The binder studied here, an antibody Fv, covers an arginine-rich surface on a PaaI family thioesterase from Rubrobacter, made up of β-strands, nearby loops and a short stretch of helix.

Target: MAQEYRTYSPAYCFGCGAENPIGLHLDIEFEEGGVARALFTPQRPHSGYPNMVHGGIVATLLDEVLAQAVYNEREGAVTAKMETTFRRPLEPGETVEVRGWVESIRGRRIVSRGEIRRAEDGALIAEARGVFMSLRGGDTPGQG

Starting Fv: VH: QVQLQQSGTELKKPGASVKISCKATGYIDTSQSTEWIKQRPGHGLEWIGEIIPSRGRTNYNENFKGKATFTANTSSNTVYMQLSSLTSEDSAVYYCARSGKYDQDKYWGQGTLVTVSA VL: DIVMTQSQKFMSTSVGDRVSVTCKASQNIDDELAWYQEKPGQSPKTLIYSATNRHSGVPDRFTGSASGTDFTLTITNVQSEDLAEYFCQQDYYLPVTFGGGTKLEIK

Predicted structure:
């Protein structure tokens, strides 16, 4: 059987929860290698300044895909740090591709990265680096 | 904790390839990153890149793209690094390394000497 | 790339002394710095991770500290077995980079 990836989606999650009436309702899919991916078209309620998506919404998109990628490696990992770099403004109505993936796992420390790119032209809107800490290490017994 | 056993010394001619193995024993976790580091006399330590064996995800130092290729056999808990188109500049000791279960520490293999000479 | 600079390539000291090995990062790396000891004929060994955390089994005479982008490994009560080369390493951004090393000689 092929390896399967699953989205962790509590019903009221602001990022992907189906039942949160003010949520973003991200539909996370996984690409080969465990890359979490979603398409998202921000709307006027996601605005900060007029005709500009709020930076907090941009950060939430990144947080969601970073955490989803981590979930497939370590259930129960918690965010210790997230750094977001805003490269270009995003306007409501502009569809973006949001991607997150695990970069490295060193002990209980998991580094995850993500990017938001405008679907039309591939322009980099924002990027993030997250440090997640597993509450448990990997549970594969030694063979030794 | 984790122990990393590398394959033995290699003597190669320019233009050849070499494949170095790194087998993990003790604590086995194929989701842990395995790193590769080059050490040449007088040049210090150089990070070549890393692989997460369970996913096959790799990160290469740009200076080694096209030179180094990482693969893994997760059923044998072994990662490999292949160096292609060898030159005298590739003569070095090569280490694999990875962290243990709980700590962010780096545990190193014993090193593999590769010598490239005509 | 983040450049890690160890400005002193060689240091000479005596048993019982206190020495400090320094390492400067070319940009912010938070606390994501490690110190390694490489004795002649041996693989590198972790002394300090996350700038200040001593690896298990490392004597408490080894101490890591940080101020901004300046990182220091301090060895108190130097022993003859501390004859080694000491490297710093950052893993904040890829590629992972190492300092050039500091060789500690014991008189």
């Amino acid at each position: 059987m092929a390896q399967e990836y699953r989205t962790y989606s509590p019903a009221y999650c602001f990022g992907c929860g189906a039942e949160n009436p003010i949520g973003l309702h991200l539909d996370i899919e996984f690409e080969e290698g465990g890359v979490a991916r979603a398409l998202f078209t921000p709307q006027r309620p996601h605005s900060g300044y007029p005709n500009m998506v709020h930076g907090g919404i941009v950060a939430t998109l990144l947080d969601e895909v970073l955490a989803q990628a981590v979930y497939n490696e370590r259930e129960g990992a918690v965010t210790a740090k997230m750094e977001t770099t805003f490269r270009r403004p995003l306007e409501p109505g502009e569809t973006v591709e949001v991607r997150g993936w695990v970069e490295s796992i060193r002990g209980r420390r998991i580094v995850s990265r993500g990017e938001i790119r405008r679907a039309e032209d591939g322009a980099l809107i924002a990027e993030a680096r997250g440090v997640f800490m597993s509450l448990r290490g990997g549970d594969t017994p030694g063979q030794g | 904790q984790v122990q990393l056993q590398q394959s033995g010394t290699e003597l190669k001619k320019p233009g050849a390839s070499v494949k170095i193995s790194c087998k993990a024993t003790g604590y086995i976790d194929t989701s842990q990153s395995t790193e590769w580091i080059k050490q040449r006399p007088g040049h210090g330590l150089e990070w070549i890149g890393e692989i997460i064996p369970s996913r096959g995800r790799t990160n290469y130092n740009e200076n080694f793209k096209g030179k180094a290729t990482f693969t893994a056999n997760t059923s044998s808990n072994t990662v490999y690094m292949q160096l292609s188109s060898l030159t005298s500049e590739d003569s070095a000791v090569y280490y694999c390394a990875r962290s243990g279960k709980y700590d962010q520490d780096k545990y190193w293999g014993q090193g593999t000497l590769v010598t490239v000479s005509a | 790339d983040i450049v890690m600079t160890q400005s002193q390539k060689f240091m000479s000291t005596s048993v019982g002394d206190r020495v400090s090995v320094t390492c400067k990062a070319s940009q912010n790396i938070d606390d994501e710095l490690a110190w390694y000891q490489e004795k002649p004929g041996q693989s590198p060994k972790t002394l300090i991770y996350s700038a200040t955390n001593r690896h298990s089994g490392v004597p408490d005479r080894f101490t890591g500290s940080a101020s901004g982008t300046d990182f220091t490994l301090t060895i108190t009560n130097v022993q003859s077995e501390d004859l080694a080369e000491y490297f710093c390493q950052q893993d904040y951004y890829l590629p992972v980079t190492f300092g050039g090393g500091t060789k500690l000689e014991i008189k």

All structures and effects described here come from computational prediction, and no binding has been measured. Binder residues are marked VH or VL and numbered sequentially along each chain; unmarked residues belong to the target. Each mutant is compared with its parent, the best design so far.

## Mutant 1: VH G100E/VL D91G

VH G100 only grazes G107, while VL D91 forms salt bridges with R106 and R109. The pair of edits is predicted to be neutral and is not kept. Both bridges disappear, but VH E100 and VH K101 gain backbone hydrogen bonds with G107 and R108, which may offset the loss.

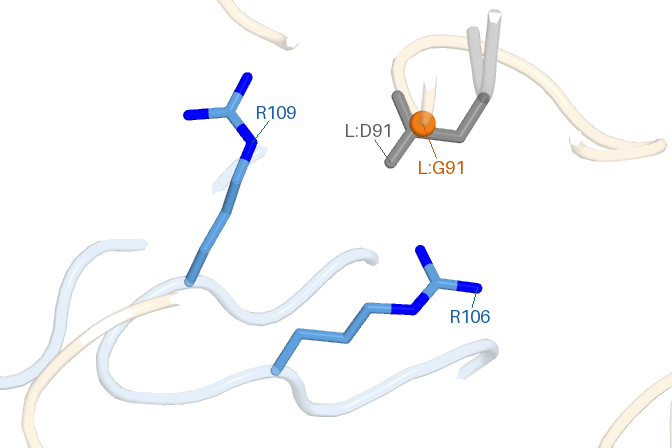
VL D91G beside R106 and R109, with the old side chain gray, the new one orange and target residues blue. The close-ups each come from a single predicted structure, whose polar contacts are dashed; only those that persist from model to model count as bonds in the text.

## Mutant 2: VH I28T/R55N

VH I28 has no stable contact, whereas VH R55 hydrogen-bonds to Q3, Y5 and the N72 backbone and pairs with E73. Predicted affinity is about unchanged, so the parent stays. VH N55 makes just a hydrogen bond to E73, and VH T28 reaches the G142 backbone. The arginine's network is either compensated or less important than it looks.

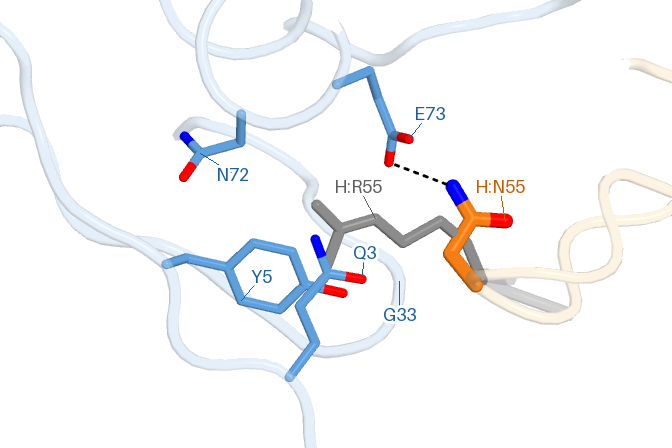
VH R55N with Q3, Y5, N72 and E73.

## Mutant 3: VH I28T/S99N

The edit at VH I28 returns, alongside one at VH S99, which rests against R106. The predicted effect is neutral, and neither is retained. VH T28 finds no lasting partner here, and VH N99 still lies against R106, suggesting room for a somewhat larger uncharged residue.

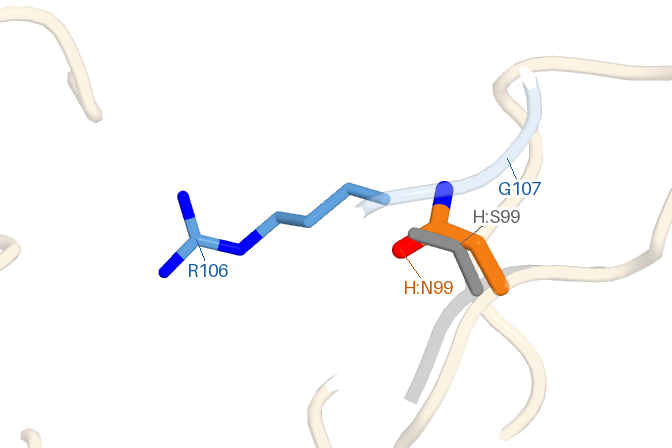
VH S99N next to R106 and G107.

## Mutant 4: VH Y102D

In CDR-H3, VH Y102 packs against R108. With aspartate, predicted affinity increases, and this mutant becomes the parent. VH D102 only brushes G107 and R108, while VL E32 gains a salt bridge to K81. That bridge also appears in neutral mutants, so a likelier explanation is longer-range attraction between the new acid and this basic surface.

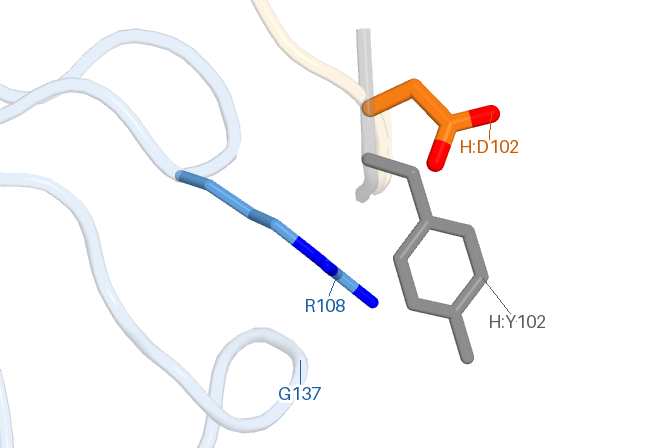
VH Y102D near R108 and G137.

## Mutant 5: VL D30L/Y93F

VL D30 forms a salt bridge with K81; VL Y93 hydrogen-bonds to E83 and lies against R113 and R129. The mutant is a poorer predicted binder and is dropped. Leucine and phenylalanine make only glancing contacts. Removing polar groups from this charged patch probably explains the decline, though the two edits cannot be separated.

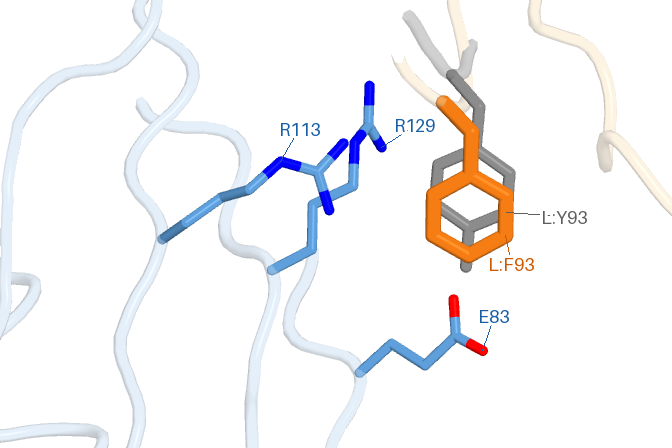
VL Y93F with E83, R113 and R129.

## Mutant 6: VH S33G

VH S33 in CDR-H1 binds the backbone of strand residue I105 through both its main chain and its hydroxyl. The edit is predicted to be deleterious, and the parent stands. Glycine keeps only the main-chain bond, and VH Q32 loses its packing against I105 as VH I52 gains such a contact. The missing hydroxyl may matter in this setting.

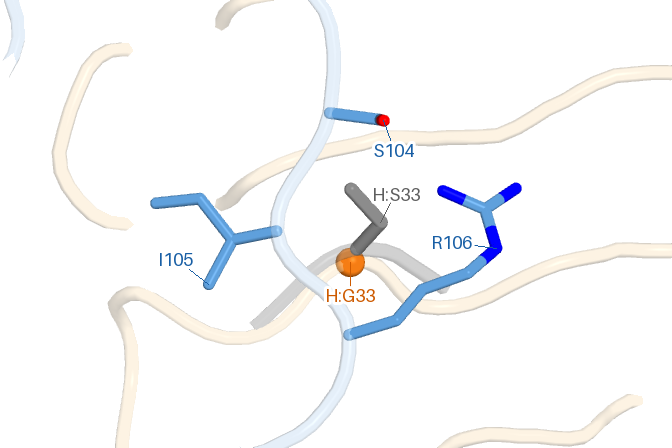
VH S33G beside S104, I105 and R106.

## Mutant 7: VL Y92D/Y93R

Both CDR-L3 tyrosines hydrogen-bond to E83 and contact R129. The predicted effect is positive, and both edits are carried forward. VL D92 forms salt bridges with R109 and R129, and VL R93 with E83. This charge matching plausibly outweighs the new arginine's closeness to K81 and R129 and the loss of VL E32's bridges to those residues.

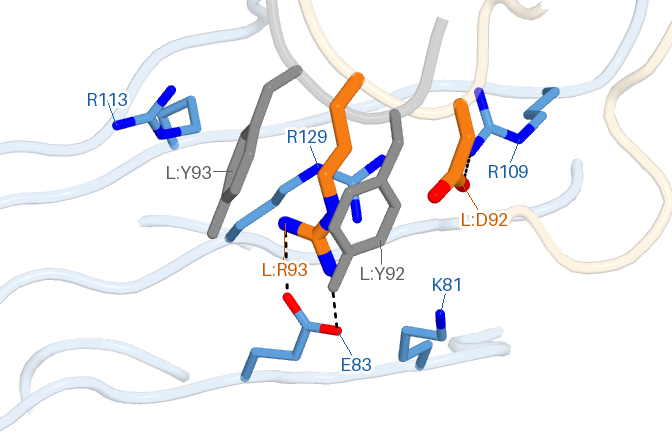
VL Y92D/Y93R among K81, E83, R109, R113 and R129.

## Mutant 8: VH D29E/S33R

VH D29 pairs with R74, and VH S33 holds the I105 backbone. Predicted affinity decreases, so the edits are discarded. The binder shifts on the target, losing both interactions and the salt bridge from VH E35 to R106. VH R33 sits beside R106, where its bulk and like charge may drive the movement.

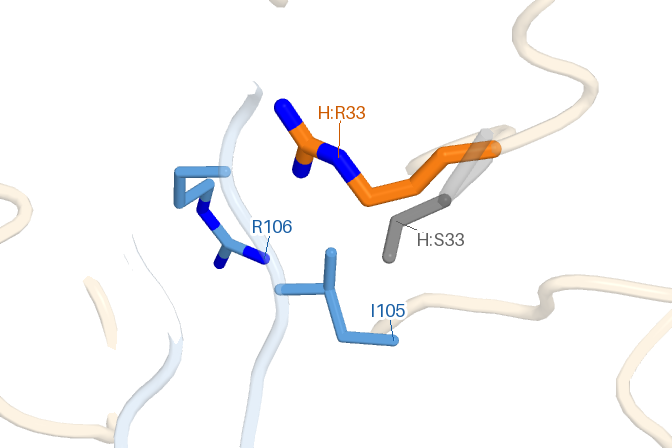
VH S33R near I105 and R106, with the old binder overlaid on the new pose.

## Mutant 9: VH S33Q

Glutamine now replaces the serine bonded to I105. The predicted effect is negative, and serine stays. VH Q33 packs against I105 and R106 and still reaches the I105 backbone, but the bond between the main chains is lost, perhaps because the longer side chain holds them apart.

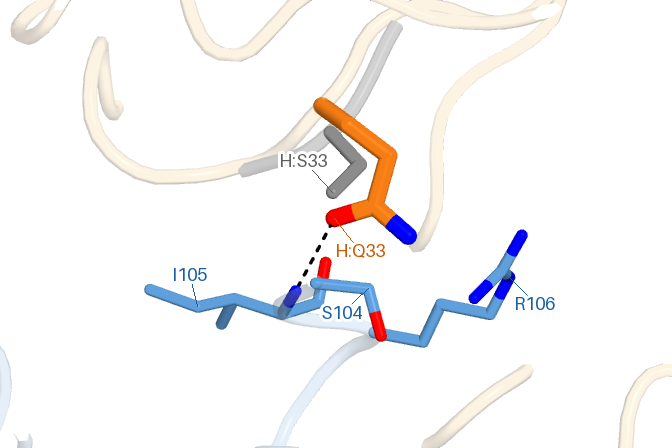
VH S33Q with S104, I105 and R106.

## Mutant 10: VH S33G/I52A

VH S33 bonds to I105, and VH I52 rests on the adjacent S104. Trimming both gives a better predicted binder, which becomes the parent. The new residues make little or no contact, but VH E35 now packs against R106, VH R55 packs against N72, and VH R57 pairs with E73. Smaller side chains may let the loops settle differently. Glycine alone was unfavorable in an earlier parent, so context seems to matter; alanine alone is untested.

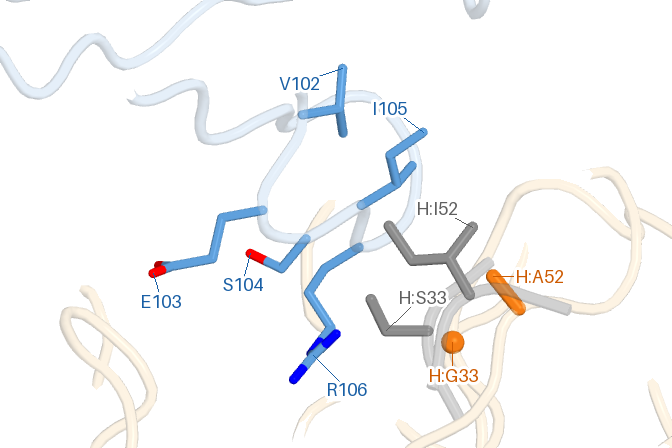
VH S33G/I52A along the target strand from V102 to R106.

## Mutant 11: VH E35Y/VL N28R

VH E35 forms a salt bridge with R106, while VL N28 scarcely reaches K81. The combination is predicted to be deleterious and is set aside. Tyrosine touches R106 without pairing its charge, and VL R28 has no stable partner. The lost bridge, the ring's bulk or the added positive charge could each contribute.

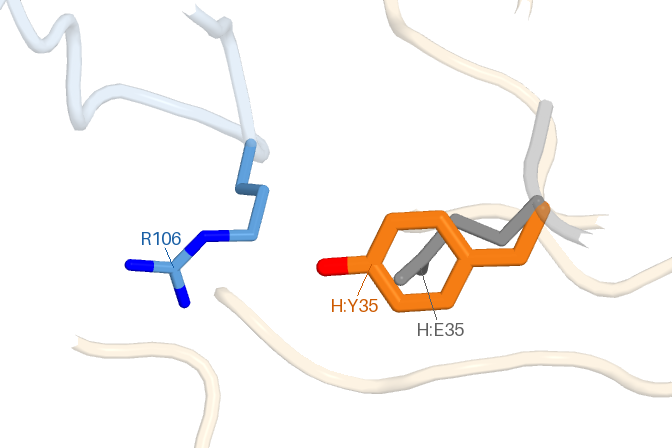
VH E35Y beside R106.

## Mutant 12: VH S99R/VL D92N

VH S99 lies against R106, and VL D92 bridges R109 and R129. Predicted affinity decreases sharply, leaving the parent in place. VH R99 puts a like charge beside R106, which loses its bridge to VH E35, and VL N92 makes only backbone hydrogen bonds. Both edits probably weaken the charge match with the target's arginines.

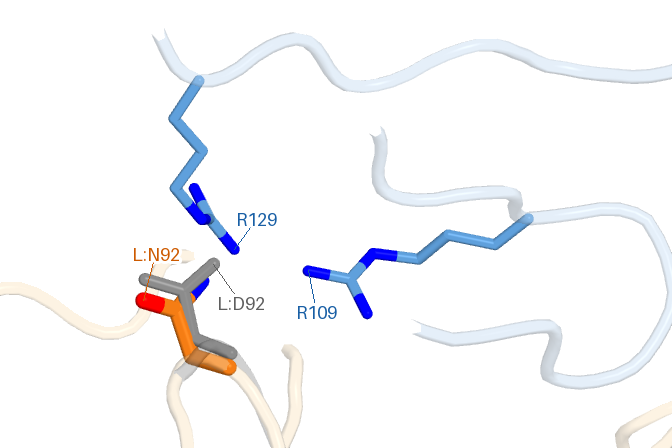
VL D92N with R109 and R129.

## Mutant 13: VH E35L/R55K

VH E35 pairs with R106; VH R55 contacts Q3, Y5, N72 and E73. This mutant is a comparable predicted binder and is not adopted. Lysine preserves much of the arginine's role, including the E73 bridge. Leucine packs against R106, so the salt bridge at VH 35 appears dispensable here, perhaps because other acids remain nearby.

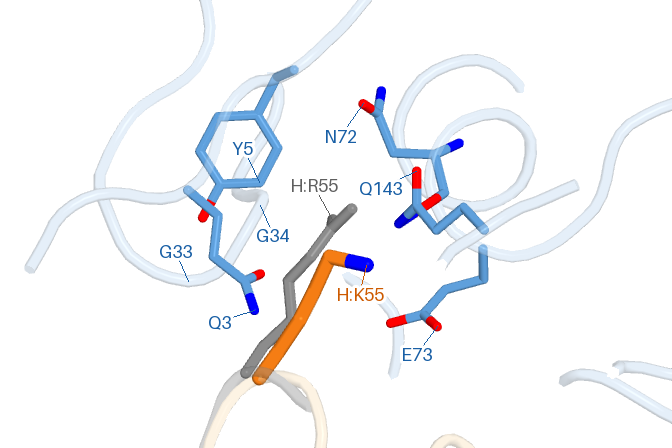
VH R55K with Q3, Y5, N72 and E73.

## Mutant 14: VH R57F/VL L94R

VH R57 pairs with E73 and contacts V102 and E103, while VL L94 packs against E103. The result is a much poorer predicted binder, and the parent is kept. Phenylalanine retains only the E103 packing, and VH R55 loses contacts with Y5 and N72. VL R94 forms no salt bridge despite the nearby E103, so it apparently does little to repay these losses.

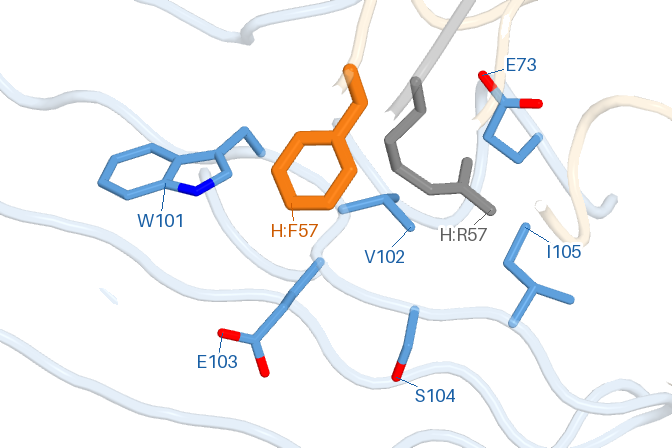
VH R57F near E73 and target residues W101 to I105.

## Mutant 15: VL D91F

VL D91 forms a salt bridge with R106 and a backbone hydrogen bond to R109. Predicted affinity decreases, and aspartate is retained. The backbone bond survives, but the bridge is lost, as is that between VL D92 and R109. Since glycine here was tolerated alongside VH G100E, the cause may be the ring's bulk or the uncompensated loss of charge.

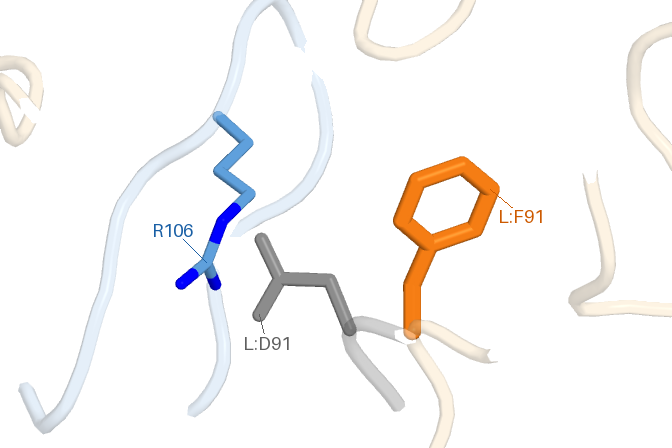
VL D91F beside R106.

## What the predictions favor

The best design is mutant 10, which carries VH S33G/I52A/Y102D and VL Y92D/Y93R. It is a far better predicted binder than the starting Fv, and its interface is modelled with confidence.

Final Fv: VH: QVQLQQSGTELKKPGASVKISCKATGYIDTSQGTEWIKQRPGHGLEWIGEIAPSRGRTNYNENFKGKATFTANTSSNTVYMQLSSLTSEDSAVYYCARSGKDDQDKYWGQGTLVTVSA VL: DIVMTQSQKFMSTSVGDRVSVTCKASQNIDDELAWYQEKPGQSPKTLIYSATNRHSGVPDRFTGSASGTDFTLTITNVQSEDLAEYFCQQDDRLPVTFGGGTKLEIK

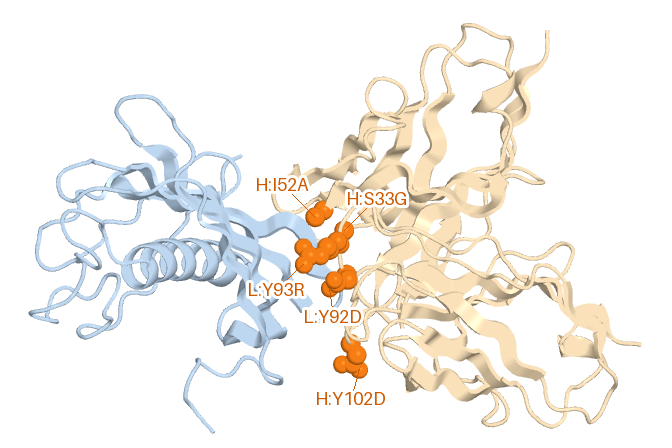
The final complex, with the target pale blue, the binder pale orange and side chains that differ from the start as orange spheres.

Above all, the predictions favor acids facing the target's basic residues. VH E35, VH E50 and VL D91 surround R106; VL E32 meets R109; and VL D92 bridges R109 and R129. VH D102, VH D29 and VL D30 pair with R136, R74 and K81, respectively. Positive side chains fit where they reach an acid, as VL R93 does at E83 and VH R57 at E73, while VL L94 supplies packing against E103.

Along the S104–I105 strand, the predictions favor small residues at VH 33 and VH 52 together. VH 55 appears tolerant, and VH 99 suits a small uncharged residue. Long side chains at VH 33, aromatic rings at VH 35, VH 57 or VL 91, hydrophobic replacements facing K81 and E83, and new positive charge beside R106 are best avoided, although several of these cautions rest on paired edits.